# Redesigning a minibinder, step by step

Our target is biogenesis of lysosome-related organelles complex 1 subunit 1, from Aureobasidium.

Target sequence: MSTTTVSKTVARVNNPTLTSLSERIAATQTLLDLHEQIRVNHKNAFKKQAKTINTGLEKGRSVTQNTMAQMDQSIEIQKFIVDETEQIAKYGRELVELFEERQELIRAMMGEEGEVTF

Starting binder sequence: MSKILKYFFAKFYVDNGDELMAGNFPKTVEEIREALKELYDSEEIKNAIDKYSDEEILEGLKEVLKQ

Here is the predicted structure of the unmutated complex.
């Protein structure tokens, strides 16, 4: 197989550090995607119940104990949405750091190869 | 803080979460009241929102942003 500099960089990058970074990026992205989906699920549940609550409020219906229980459930769902938002922000920051670390490593490898070849 | 007001702020948060995360949130009590009123068409509900004290409104916003 041709081992040209660019081709070698991709296939020859049998660099355990680069592979480990790429695996961590993939794992972190998977966790981010999971938490984004959980937040969407909570938002949908909130919106479904809020439609019921708000329809009654807009029609001037009395706030009963059942209405108050529904509001309690909605408030709790909103707290779950906040928690998921914090997790998404956490993994988003981690991804940025990992992308930057990987780009620095790639640039160092390409710069080193460029000095030798060019 | 009343449960109903907590619910109004929860609804506000869910509807405006992206803007809140960007730091785009009401800065004054009057702006907060208007944001809550915009969630509803009913004048009865809007009048109920006006009856909460400034202190209750500020506490509600702080709680929803910290929770």
């Amino acid at each position: 197989m041709s081992t040209t500099t660019v081709s070698k960089t991709v296939a020859r990058v049998n660099n355990p550090t680069l592979t480990s970074l790429s695996e961590r990026i993939a794992a972190t992205q998977t966790l981010l995607d999971l938490h984004e989906q959980i937040r969407v699920n909570h938002k949908n549940a909130f919106k479904k119940q809020a439609k019921t609550i708000n329809t009654g409020l807009e029609k001037g219906r009395s706030v009963t104990q059942n209405t108050m229980a529904q509001m309690d459930q909605s408030i709790e769902i909103q707290k779950f949405i906040v928690d998921e938002t914090e997790q998404i922000a956490k993994y988003g920051r981690e991804l940025v750091e990992l992308f930057e670390e990987r780009q620095e490593l790639i640039r160092a490898m390409m710069g080193e190869e460029g000095e030798v070849t060019f | 803080m009343s449960k109903i007001l907590k619910y109004f702020f929860a609804k506000f948060y869910v509807d405006n979460g992206d803007e809140l995360m960007a730091g785009n949130f009401p800065k004054t009590v009057e702006e907060i009241r208007e944001a809550l009123k915009e969630l509803y068409d009913s004048e009865e509900i809007k009048n109920a929102i006006d009856k909460y004290s400034d202190e209750e409104i500020l506490e509600g916003l702080k709680e929803v942003l910290k929770q």

Every structure and every effect on binding here comes from computer prediction, and none has been measured.

## Step 1: Binder positions 7, 40 and 67

With the starting binder as our reference, we change tyrosine 7 to isoleucine, tyrosine 40 to asparagine and glutamine 67 to arginine. Tyr7, in helix 1, lies against the target's Ile53, Met71, Ser74 and Ile75. Both it and the loop residue Tyr40 hydrogen-bond to target Asn54, while the terminal Gln67 only grazes the surface.

The variant ranks worse. The binder docks differently, with Ile7 against target Ala27, Thr30 and Leu31, and Asn40 without a lasting partner. The tyrosines may help set the original pose, though we cannot separate the three replacements.

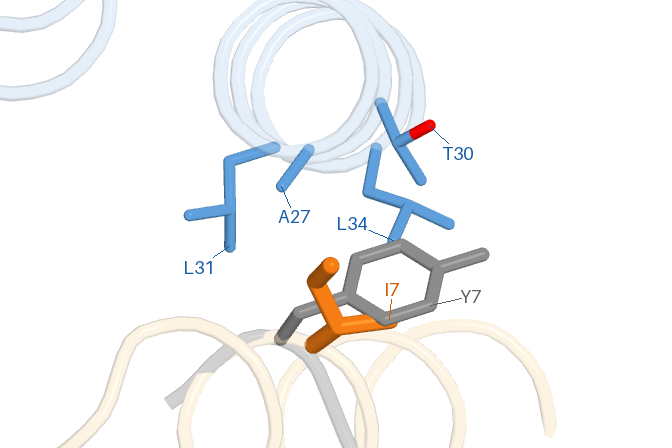
Tyrosine 7 (gray) to isoleucine (orange), with the old binder laid onto the new pose and target Ala27, Thr30, Leu31 and Leu34 in blue. The close-ups each come from a single predicted structure, whose polar contacts are dashed; the text goes by what most predictions agree on, which may be fewer bonds.

## Step 2: Binder positions 3, 13 and 14

Along helix 1, we change lysine 3 to isoleucine, tyrosine 13 to phenylalanine and valine 14 to alanine. Lys3 touches target Met68 and Met71 and forms a salt bridge with Asp72. Tyr13 meets the target's Gln78 and Val82, and Val14 its Phe46 and Gln78.

Computed binding goes down sharply. The salt bridge disappears, and each new side chain reaches less of the target. Any of these losses could contribute.

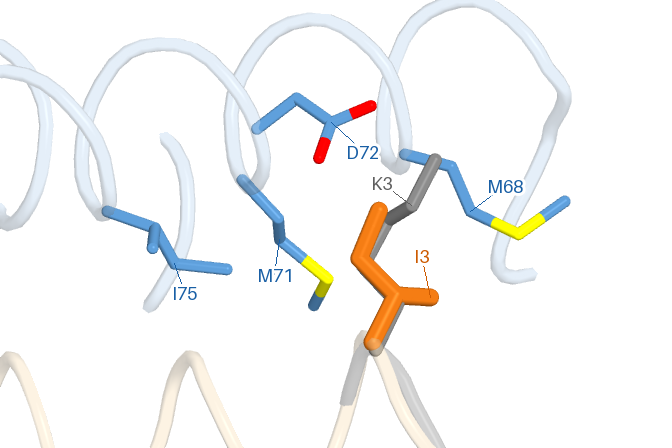
Lysine 3 to isoleucine, beside target Met68, Met71, Asp72 and Ile75.

## Step 3: Binder position 14

Now take valine 14 to alanine alone, at the contact with target Phe46 and Gln78.

The predicted loss is large. Ala14 still reaches Phe46 but not Gln78, and a new salt bridge from binder Asp18 to target Arg39 does not compensate. Valine's two methyl groups probably fill space that alanine leaves empty.

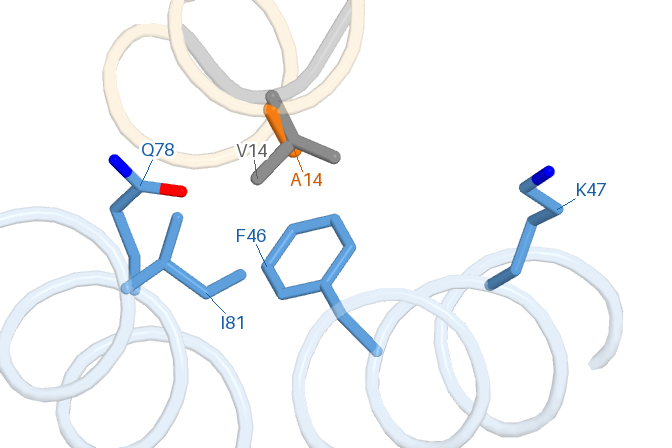
Valine 14 to alanine, with target Phe46, Lys47, Gln78 and Ile81.

## Step 4: Binder positions 4, 13 and 14

Here we combine isoleucine 4 to leucine with tyrosine 13 to phenylalanine and valine 14 to alanine. Ile4, early in helix 1, touches target Val63 and Met71, and the other two share target Gln78.

This ranks far worse, and the binder cannot be placed reliably. Ala14 was costly by itself, so we learn little about its companions.

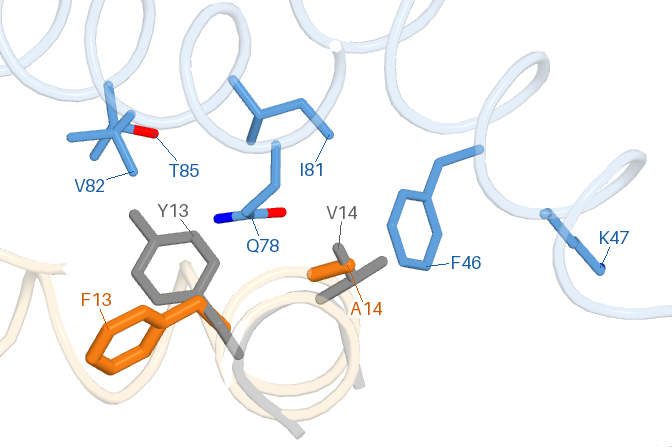
Valine 14 to alanine and tyrosine 13 to phenylalanine, with target Phe46, Gln78, Ile81 and Val82.

## Step 5: Binder positions 11, 40 and 45

Next come lysine 11 to asparagine, tyrosine 40 to valine and isoleucine 45 to alanine. Lys11, in helix 1, rests on target Phe46 and Ala50. Tyr40 meets the target's Asn54 and Glu58, and Ile45, in helix 3, its Leu57 and Glu58.

Predicted affinity decreases. Asn11 keeps only Phe46, Val40 just brushes Glu58, and Ala45 has no consistent contact. Shortening all three side chains probably leaves the interface less well filled.

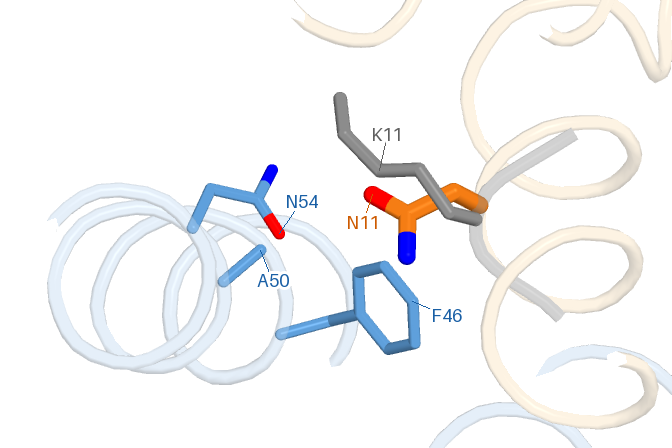
Lysine 11 to asparagine, near target Phe46, Ala50 and Asn54.

## Step 6: Binder positions 10, 11 and 41

We try alanine 10 to leucine, lysine 11 to asparagine and aspartate 41 to lysine. Ala10, beside Lys11 in helix 1, sits against target Phe46, Ile75 and Gln78. The loop residue Asp41 makes a backbone hydrogen bond to target Glu58, despite their like charges.

The combination is predicted to be severely damaging, and no trustworthy pose emerges. Leucine may be too bulky for alanine's space, but the contacts cannot confirm that.

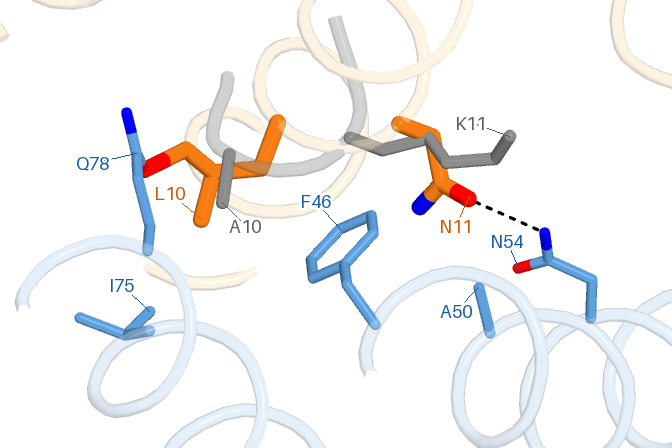
Alanine 10 to leucine and lysine 11 to asparagine, with target Phe46, Ala50, Ile75 and Gln78.

## Step 7: Binder positions 7, 22 and 42

Consider tyrosine 7 to isoleucine, alanine 22 to serine and serine 42 to proline. Tyr7 occupies the patch around target Ile53 and Met71, and Ala22, in helix 1, has no regular partner. The loop backbone at Ser42 hydrogen-bonds to target Glu58.

We get a large predicted loss and an uncertain placement. Removing the aromatic ring is one plausible cause. Another is proline, which restricts the backbone and lacks an amide hydrogen to donate.

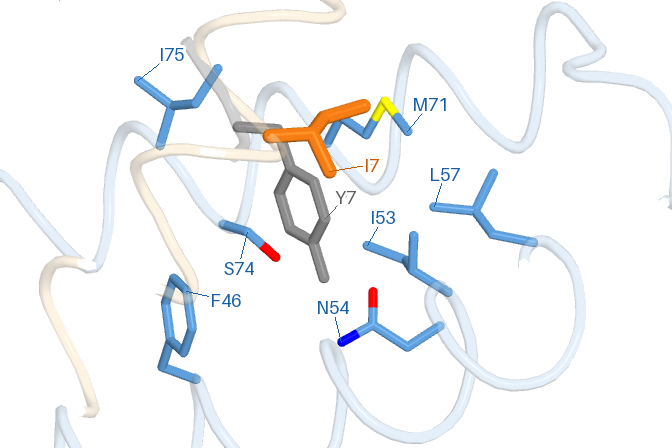
Tyrosine 7 to isoleucine, with the variant laid onto the earlier pose beside target Ile53, Asn54, Met71, Ser74 and Ile75.

## Step 8: Binder position 45

This time we change only isoleucine 45 to leucine, where helix 3 meets target Leu57 and Glu58.

The replacement is predicted to be tolerated, ranking about the same, so the reference stays. Leu45 keeps both partners, suggesting that either hydrophobic shape fits. Binder Tyr40 also loses its hydrogen bond to target Asn54, a hint that this bond is dispensable.

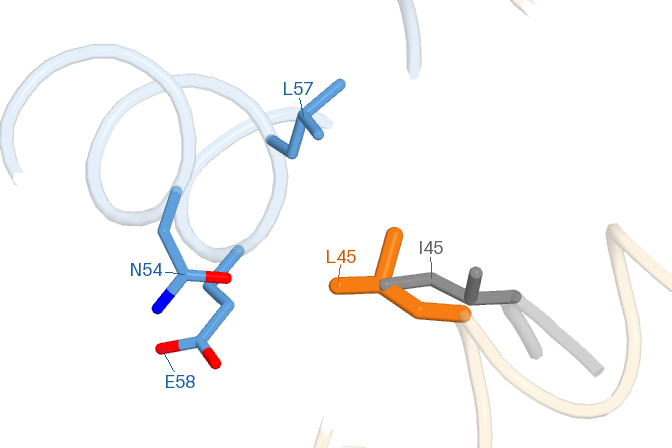
Isoleucine 45 to leucine, beside target Asn54, Leu57 and Glu58.

## Step 9: Binder positions 3, 40 and 41

We change lysine 3 to arginine, tyrosine 40 to histidine and aspartate 41 to isoleucine. The old residues make polar contacts with target Asp72, Asn54 and Glu58, respectively.

Computed binding goes down steeply. Arg3 preserves the salt bridge but loses target Met71, while His40 and Ile41 largely let go of the target. Poorer contact at either site could be responsible.

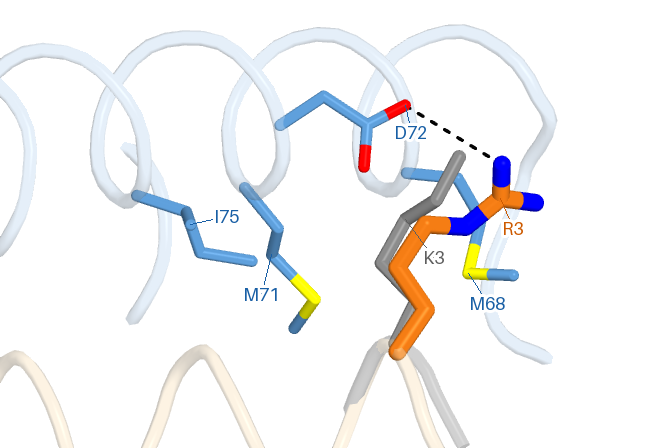
Lysine 3 to arginine, with target Met68, Met71, Asp72 and Ile75.

## Step 10: Binder position 17

Now we change glycine 17 to alanine. This glycine lies within helix 1 and makes no persistent contact with the target.

Predicted affinity increases greatly, and this becomes the reference. Ala17 itself only skims target Arg39 and Thr85. Nearby, however, binder Tyr13 and Val14 gain target Ile81, and binder Asp18 forms a salt bridge with Arg39, although some contacts earlier in the helix are lost. Alanine favors a helix much more than glycine does, so it may steady this stretch and adjust how it sits.

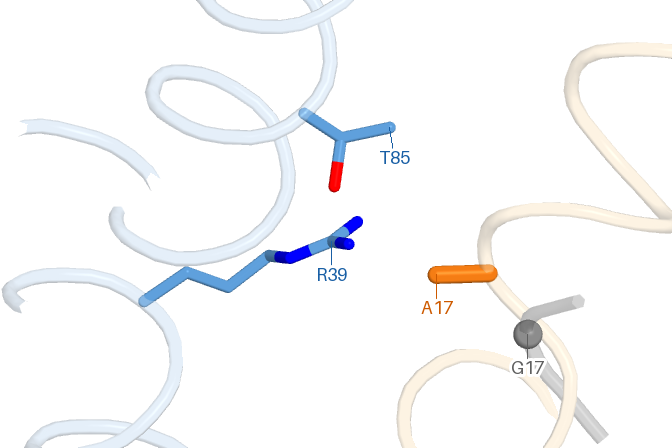
Glycine 17 to alanine, near target Arg39 and Thr85.

## Step 11: Binder positions 3, 14 and 18

With Ala17 carried forward, we try lysine 3 to arginine, valine 14 to isoleucine and aspartate 18 to glutamate. Lys3 and Asp18 pair with target Asp72 and Arg39, and Val14 touches target Phe46, Gln78 and Ile81.

The design ranks far worse. Ile14 keeps its partners, but Arg3 again loses target Met71, and Glu18 fails to hold Arg39. Both charges are conserved, so side-chain length and shape may be what matters.

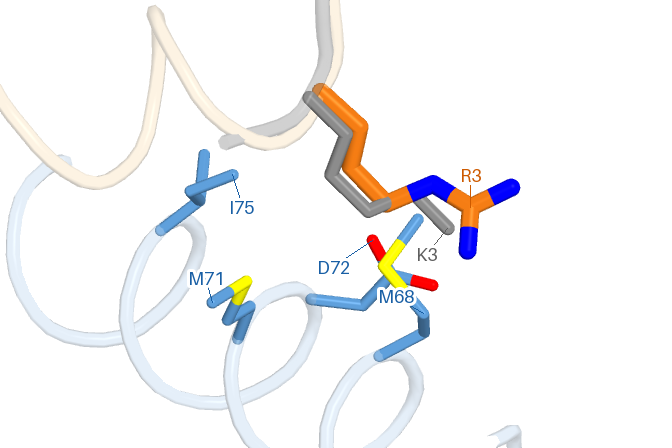
Lysine 3 to arginine, beside target Met68, Met71, Asp72 and Ile75.

## Step 12: Binder position 3

Take lysine 3 to histidine on its own. Recall that this lysine lies along target Met68 and Met71 and pairs with Asp72.

The result is a large predicted loss. His3 keeps Met68 and hydrogen-bonds to Asp72, but the salt bridge and the Met71 contact are gone. Lysine probably does two jobs, offering a flexible hydrocarbon stem to the methionines and a positive tip to the aspartate. Histidine is shorter and mostly neutral.

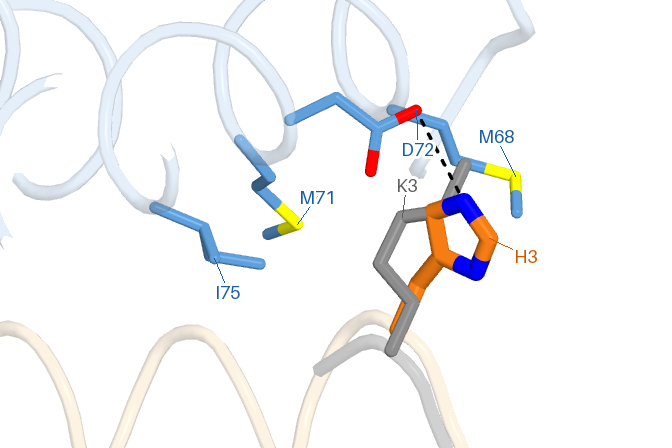
Lysine 3 to histidine, with target Met68, Met71, Asp72 and Ile75.

## Step 13: Binder position 14

We change valine 14 to methionine, against target Phe46, Gln78 and Ile81.

Computed binding goes down. Met14 keeps those partners and adds target Lys43, but binder Tyr13, Asp18 and Met21 lose target Ile81, Arg39 and Glu86, respectively. Together with the alanine result, this suggests a valine-sized space, where a longer side chain disturbs its neighbors.

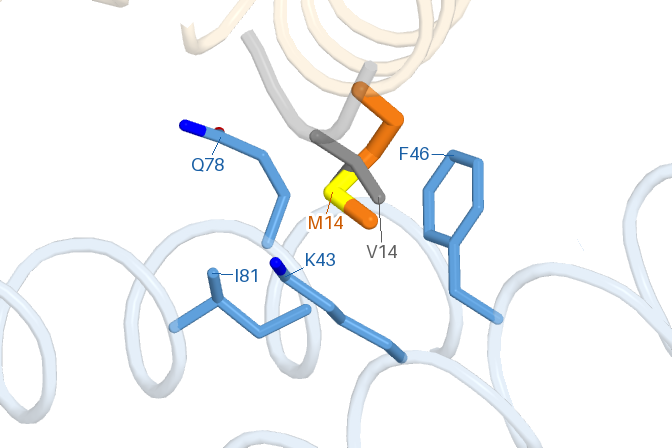
Valine 14 to methionine, among target Lys43, Phe46, Gln78 and Ile81.

## Step 14: Binder positions 11, 40 and 44

Next are lysine 11 to methionine, tyrosine 40 to phenylalanine and glutamate 44 to isoleucine. In the reference, Lys11 touches target Phe46 and Tyr40 touches target Asn54, while Glu44, in helix 3, grazes target Glu58.

The set is predicted to be advantageous, and all three enter the reference. Met11 and Phe40 keep the same partners, and Ile44 settles against target Gly60. Binder Phe8 gains target Leu57 and binder Tyr7 recovers its hydrogen bond to Asn54, though binder Ile4 loses some contact. More nonpolar surface and less negative charge near Glu58 may both help, but no single replacement can take the credit.

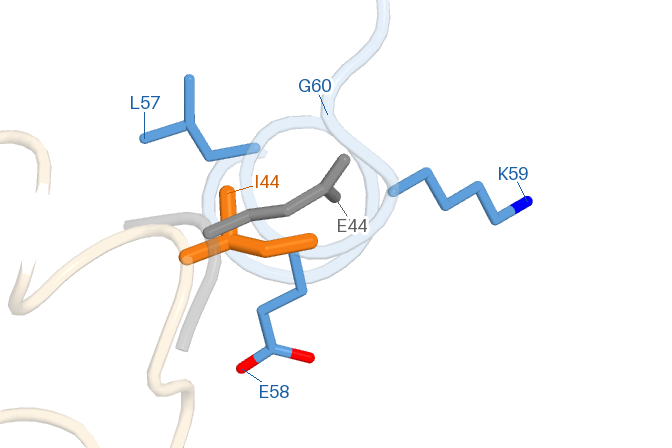
Glutamate 44 to isoleucine, beside target Leu57, Glu58, Lys59 and Gly60.

## Step 15: Binder position 7

Now comes tyrosine 7 to alanine. The tyrosine rests against target Ile53, Met71 and Ser74 and hydrogen-bonds to Asn54.

Predicted affinity decreases drastically, and the binder has no dependable placement. With this position isolated, we can infer that Tyr7 is an anchor, although we cannot separate the ring's role from the hydroxyl's.

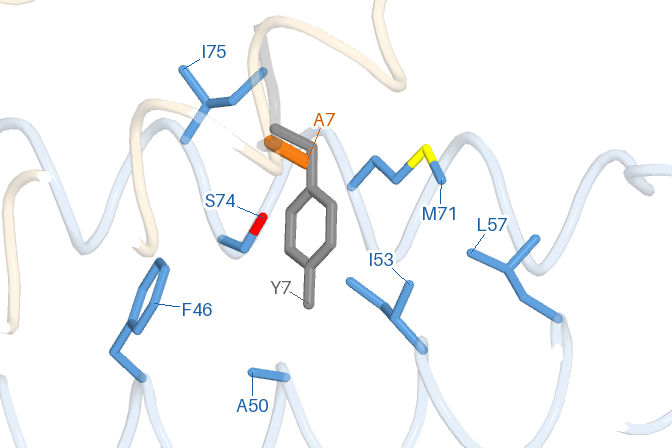
Tyrosine 7 to alanine, with target Ile53, Leu57, Met71, Ser74 and Ile75.

## Step 16: Binder positions 3, 18 and 45

We change lysine 3 to tyrosine, aspartate 18 to lysine and isoleucine 45 to tyrosine. The first two hold the salt bridges to target Asp72 and Arg39, and Ile45 touches target Leu57 and Glu58.

This ranks far worse. Tyr45 still contacts Leu57 and hydrogen-bonds to its backbone, but both original salt bridges vanish, and Lys18 puts a positive charge near Arg39. These changes probably outweigh a new bridge from binder Asp15 to target Lys47.

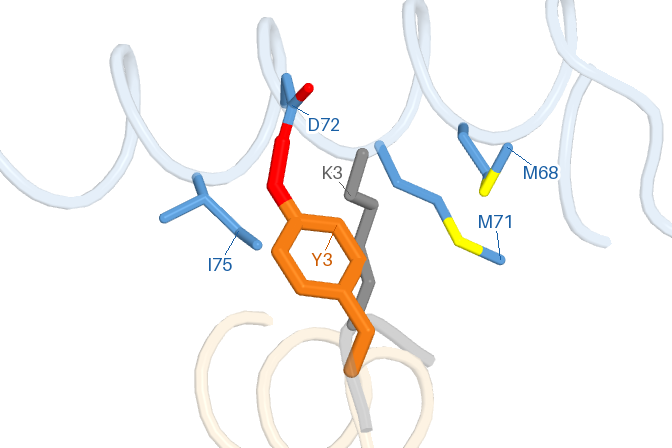
Lysine 3 to tyrosine, beside target Met68, Met71, Asp72 and Ile75.

## What this target wants

The best design comes from step 14 and ranks far better than the start. It carries glycine 17 to alanine, lysine 11 to methionine, tyrosine 40 to phenylalanine and glutamate 44 to isoleucine.

Final binder sequence: MSKILKYFFAMFYVDNADELMAGNFPKTVEEIREALKELFDSEIIKNAIDKYSDEEILEGLKEVLKQ

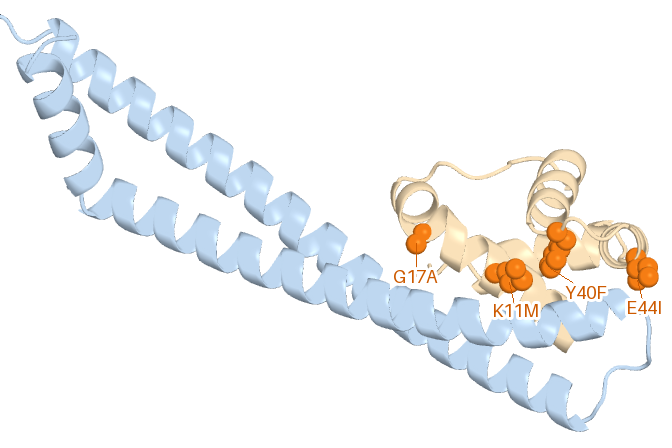
The final complex, with the target pale blue, the binder pale orange and the side chains that differ from the start as orange spheres.

The predictions favor an interface carried by the binder's helix 1. Single replacements give the clearest evidence: lysine at 3 for target Met71 and Asp72, tyrosine at 7 for the patch around target Ile53, compact valine at 14 against target Phe46 and Gln78, and helix-friendly alanine at 17. Combined replacements suggest, less firmly, keeping position 10 small and an aspartate at 18 opposite target Arg39.

Nonpolar side chains at binder positions 11, 40 and 44 are favored as a group, and position 45 accepts isoleucine or leucine. The predictions argue against glycine at 17, stripping down Tyr7, shrinking or lengthening Val14, and disturbing the salt bridges near either end of helix 1.